User: This site on a DUF1993 domain-containing protein from Pseudomonadota mixes arginines and aspartates with aromatic and other nonpolar side chains. How can a 68-residue minibinder satisfy both kinds of chemistry?

Target: MSTTVTYYQLAVTGNLRVLDNLAHLLDKATAHATANKIEERALLDARLFPDMFPLVRQIRMVCDMSRNHAAWLTGKEAPQFGDTETSFADFKTRIANSIAYLQTFQDSDFAASAEREVRLPWSPDKAYRGEVFLLQHSIPNLYFHLTTAYNILRHNGVPVGKADFLGAIG

Starting binder: MELTDEQIFALYIQAFQRFRERNPDDFGEELEEVLERLEEAHRSGSKDYREEIPLAEDVAEKHDYFFV

Reply: Charged groups give up water on burial and need partners, while nonpolar surfaces need a close fit. Every structure and effect discussed here is computed rather than measured. Each design is compared with the reference, the best design so far, initially your starting binder.

User: Binder E57 forms salt bridges with target R47 and R57 and packs on target F53 and R57. Binder K62 pairs with target D83. Would E57L with K62A change binding?

Reply: Yes, predicted binding is far weaker, and the model finds no reliable pose. Both mutations remove charge pairing, but this design cannot apportion the loss.

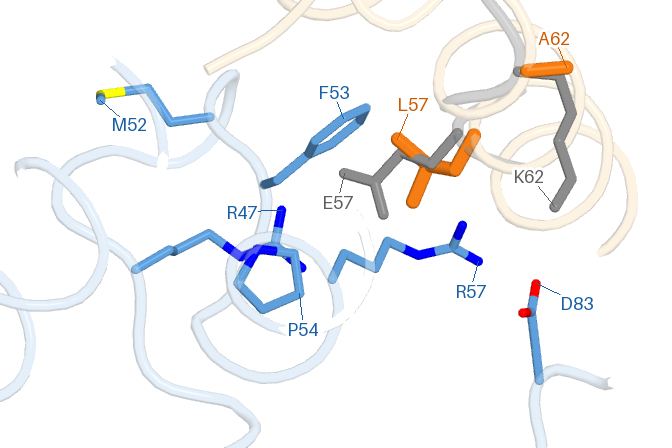
E57L and K62A near target R47, R57 and D83, with old side chains gray, new ones orange and target residues blue. Throughout, dashed lines are the polar contacts of just the one model drawn; some don't hold up in repeat predictions, and the text doesn't count them.

User: Binder E61 packs on target F53, R57 and M61 and pairs with target R57 and R60, though target D64 and D83 put like charges nearby. Would you expect E61W to destabilise the complex?

Reply: Yes, the complex is predicted to be less stable, with no dependable placement. Pairing with the arginines probably outweighs the nearby repulsion.

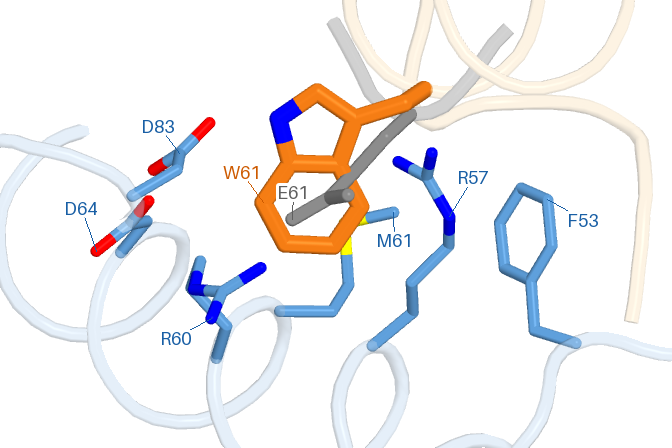
E61W among target F53, R57, R60 and M61.

User: E61D keeps the charge facing those arginines on a shorter side chain. It would impair recognition of the target. True?

Reply: True, predicted recognition suffers, and the pose is uncertain. Charge alone seems insufficient; glutamate's extra methylene may supply necessary reach and packing.

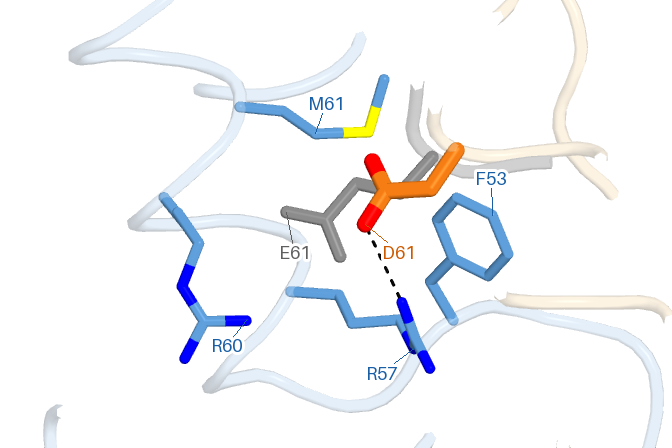
E61D beside target F53, R57, R60 and M61.

User: Should I prioritize E57W, replacing the binder glutamate that bridges target R47 and R57?

Reply: No, predicted binding falls sharply, and no convincing pose emerges. An indole could stack against arginine, but apparently cannot stand in for the carboxylate.

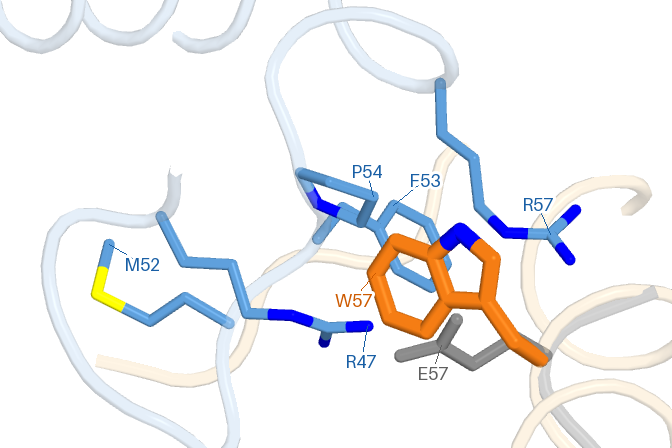
E57W laid onto the earlier design's pose, near target R47, F53 and R57.

User: Binder Y12, in the first helix, hydrogen bonds to target R47 and the P50 backbone, and packs on target P50 and D51. Does Y12M raise, lower or preserve binding?

Reply: It lowers predicted binding and leaves the placement unresolved. Methionine lacks both the ring and the hydroxyl, and either could matter against this loop.

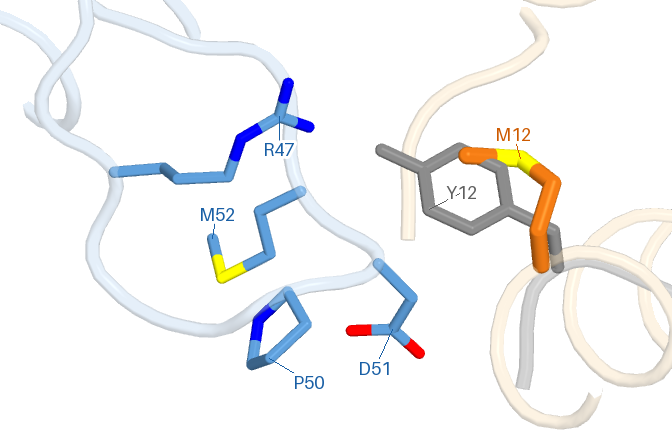
Y12M beside target R47, P50 and D51.

User: Would K62A alone, removing the binder's salt bridge to target D83, make any difference?

Reply: Yes, binding is predicted to weaken. The alanine only grazes target W122, so the lost bridge is a plausible cause. The drop is smaller than with E57L included, suggesting that mutation has its own cost.

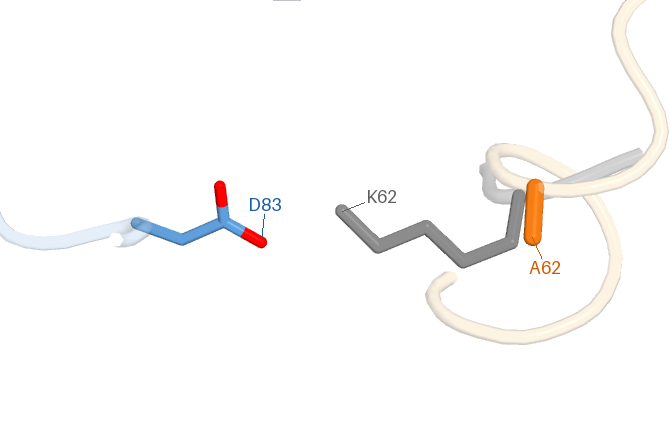
K62A opposite target D83.

User: Would E61I destabilise the complex? It replaces the binder glutamate lying against target F53, R57 and M61.

Reply: Yes, modelled stability drops, without a trustworthy pose. Isoleucine might suit the nonpolar neighbours, but it offers the target arginines no charge.

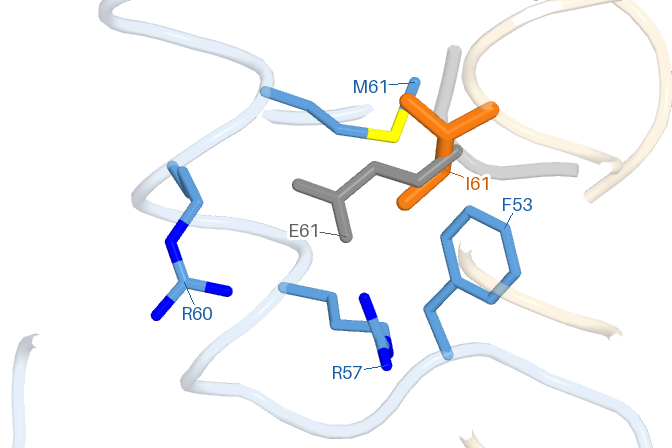
E61I near target F53, R57, R60 and M61.

User: Binder F67, in the C-terminal loop, rests on target F53. F67M would impair recognition. True?

Reply: Not true; predicted recognition stays about steady. Methionine merely brushes target D51, so the contact between the rings appears dispensable. The reference stays.

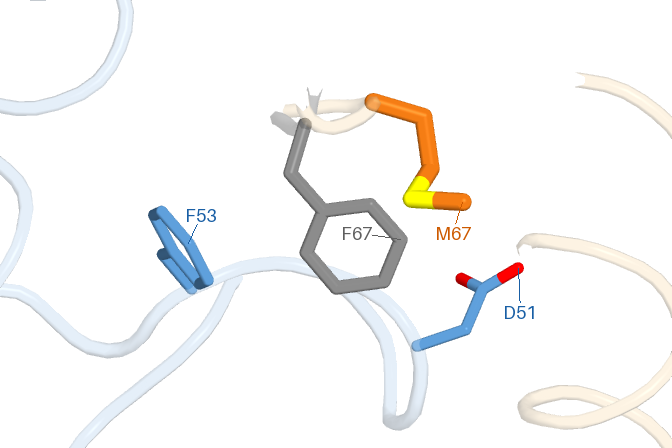
F67M near target D51 and F53.

User: Should I prioritize F67Y, adding a hydroxyl to that binder ring beside target F53?

Reply: There is no particular reason to, as predicted binding is essentially unchanged. Tyrosine also just skims target D51, while binder V68 trades packing on target F144 for F53. This tail seems accommodating, and F67 is retained.

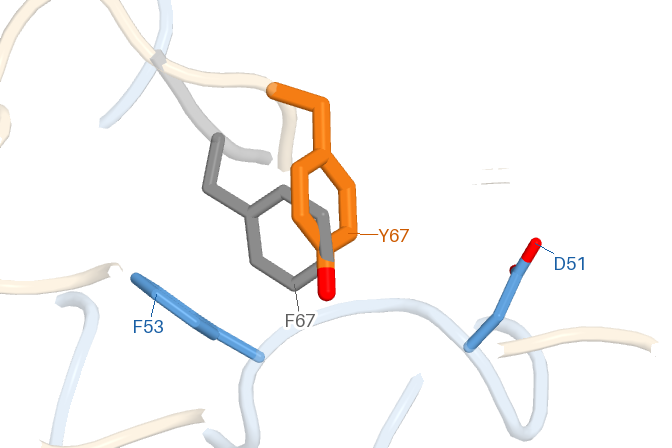
F67Y near target D51 and F53.

User: Does E57Y raise, lower or preserve binding, given the binder glutamate's salt bridges to target R47 and R57?

Reply: It lowers predicted binding greatly, and the binder has no credible pose. A neutral hydroxyl is probably a poor substitute for a negative charge between arginines.

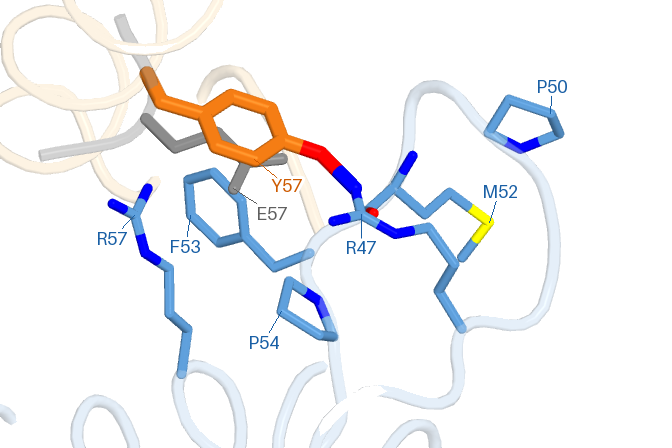
E57Y among target R47, F53 and R57.

User: In the binder's first helix, I8 packs on target P50 and R18 hardly reaches target D51. Would I8Y with R18Y alter binding?

Reply: Yes, it is predicted to be much weaker, with no reliable arrangement. A ring might crowd target P50, or losing the arginine might remove attraction to target D51. The pair leaves this open.

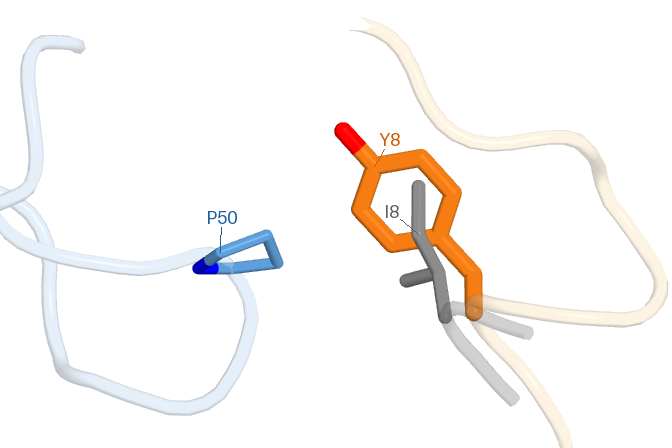
I8Y beside target P50.

User: Would you expect E61F to destabilise the complex, replacing the binder glutamate that touches target F53 and pairs with target R57 and R60?

Reply: Yes, the complex is likely destabilised, and its modelled pose is uncertain. Together with tryptophan, isoleucine and aspartate, this suggests the position needs both negative charge and reach.

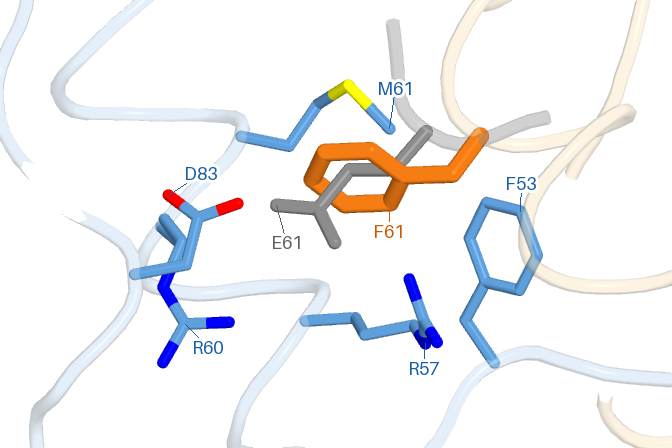
E61F near target F53, R57, R60 and M61.

User: E57G removes the binder side chain spanning target R47 and R57. It would impair recognition. True?

Reply: True, predicted recognition is severely impaired, with no settled pose. Glycine may loosen the helix, but since large replacements also lose, the missing carboxylate is the simplest shared explanation.

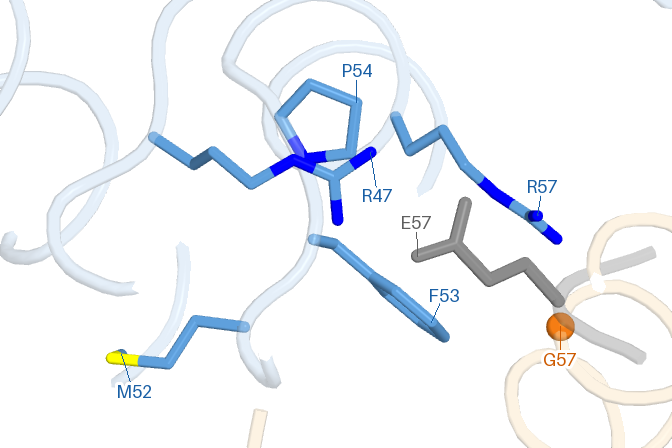
E57G near target R47, F53 and R57.

User: Binder L11, in the first helix, packs on target D51. Should I prioritize L11A?

Reply: Yes, predicted binding rises, and this design becomes the reference. Alanine touches target P50 and D51, binder L3 and I8 gain packing on target R47, and binder D64 reaches target M61. Binder Y12 loses its hydrogen bond to the target P50 backbone, binder D25 its bond to target S123, and binder E61 its packing on target F53. A smaller side chain may let the helix sit more comfortably against the loop.

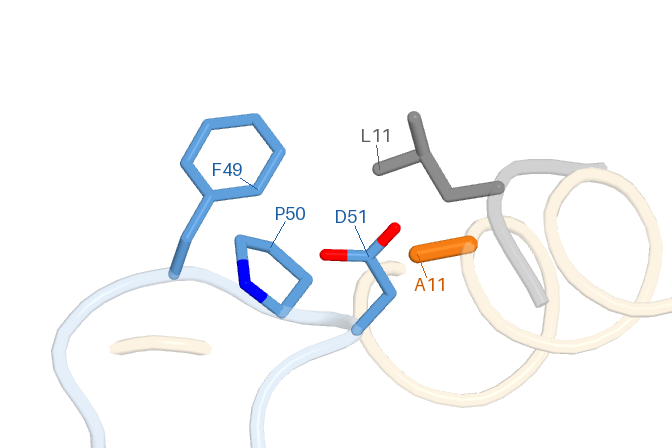
L11A against target F49, P50 and D51.

User: In this reference, binder E57 still pairs with target R47 and R57. Does E57L alone raise, lower or preserve binding?

Reply: It lowers predicted binding steeply, and no dependable pose remains. With binder K62 intact, the cost belongs to E57L. Similar bulk without the charge appears inadequate.

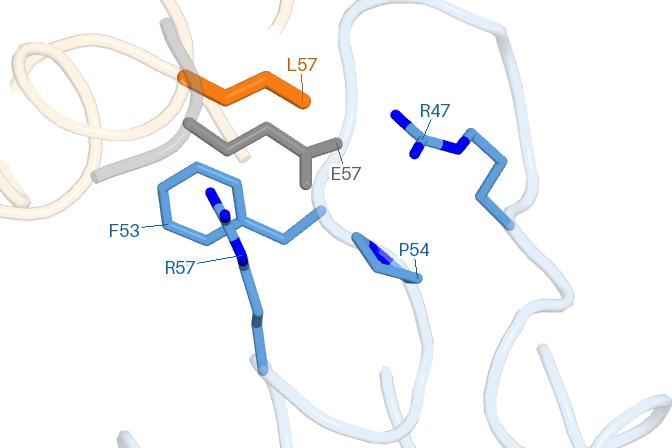
E57L near target R47, F53 and R57.

User: Binder L3, in the N-terminal loop, now packs on target R47, F49 and P50. Would L3F bind any differently?

Reply: Yes, more strongly by prediction, so L3F joins L11A in the reference. Phenylalanine keeps those contacts and adds target L48. Its broad ring probably covers this largely nonpolar stretch more fully.

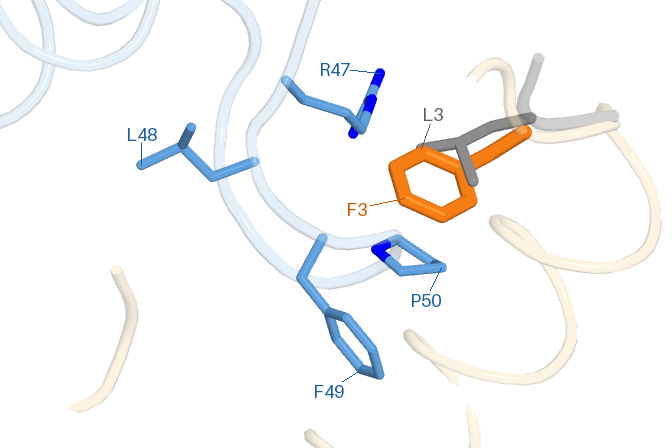
L3F against target R47, L48, F49 and P50.

User: Binder P54, in the third helix, now only grazes target R57, and binder H63, in the following loop, packs on target W122. Would P54D with H63Y destabilise the complex?

Reply: No, the complex is predicted to be more stable, and both mutations enter the reference. Aspartate still barely meets target R57, tyrosine packs on target W122, and binder Y12 loses its hydrogen bond to target R47. The contacts do not explain the gain. Better aromatic packing or added negative charge could help, but neither mutation is isolated.

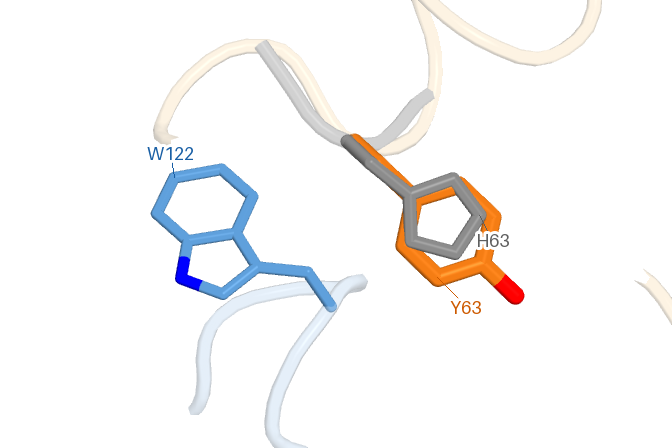
H63Y beside target W122.

User: Binder D58 forms a salt bridge with target R57, and binder F66 packs on target W122. D58N with F66S would impair recognition. True?

Reply: True, predicted recognition is far poorer. Asparagine keeps a hydrogen bond to target R57 without the charge, and serine makes no lasting contact. Binder E61, D64 and F67 lose packing on target R57, M61 and F53 respectively, and binder E61 nears the like charge of target D64. Binder Y12 regains its bond to target R47 and binder A15 touches target D51, apparently without compensating. Either mutation, or both, could be responsible.

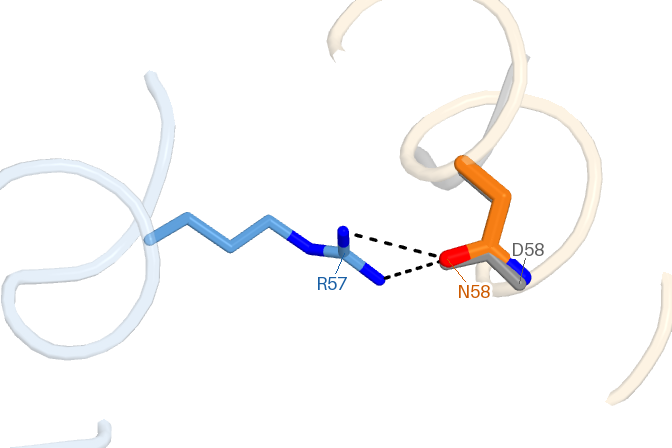
D58N beside target R57.

User: Binder A11 packs on target P50 and D51. Should I prioritize A11L in the present reference?

Reply: No, predicted binding falls. Leucine contacts target F49 and P50 but no longer D51. Alanine is thus favored in both backgrounds, probably because this spot has little room.

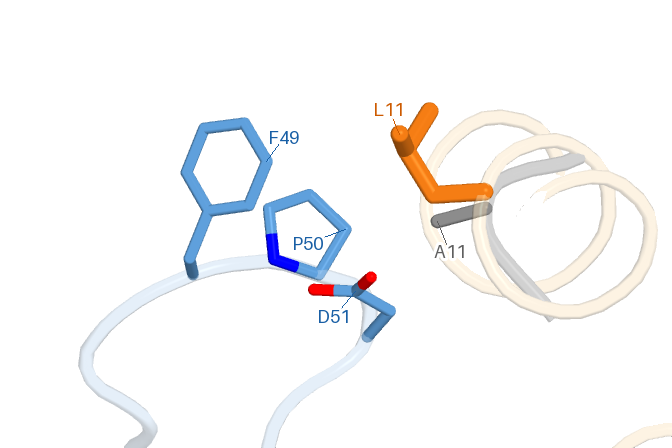
A11L near target F49, P50 and D51.

User: Which design is best overall?

Reply: The one carrying L3F, L11A, P54D and H63Y. It is predicted to bind far better than the start, with a confidently modelled interface.

Final binder: MEFTDEQIFAAYIQAFQRFRERNPDDFGEELEEVLERLEEAHRSGSKDYREEIDLAEDVAEKYDYFFV

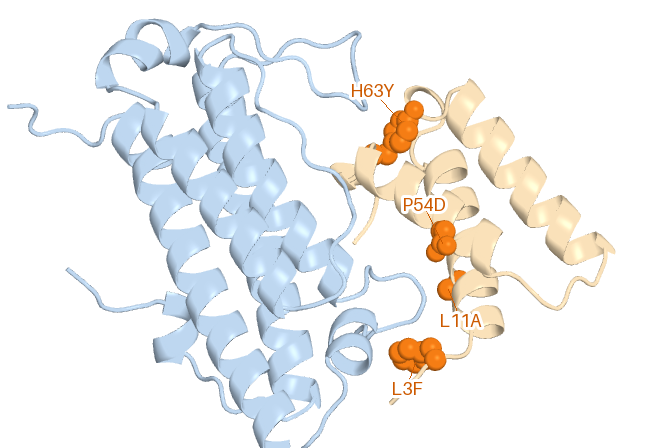
The final complex, with the target pale blue, the binder pale orange and side chains that differ from the start as orange spheres.

User: What does this target want from a binder?

Reply: The predictions favor an acidic helix facing the target's arginines, with close packing on either side. Binder E57, bridging target R47 and R57, is especially sensitive: leucine, tryptophan, tyrosine and glycine all cost heavily. Binder E61 pairs with target R57 and packs on target F53 and M61; neither the shorter acid nor the hydrophobic replacements serve. Lysine is favored over alanine at binder position 62, although its starting salt bridge is absent from the final model.

Against the target loop from R47 to D51, the predictions favor phenylalanine at binder position 3, a small alanine at 11 and tyrosine over methionine at 12. Binder Y63, Y65 and F66 give target W122 aromatic partners, though their individual contributions are unresolved. Binder I8, R18, D54, D58, Y63 and F66 are worth keeping on the evidence of paired mutations only, while binder position 67 tolerates methionine or tyrosine.

Above all, the predictions favor avoiding neutral replacements for binder E57 and E61, a shortened acid at 61, and leucine's bulk at 11.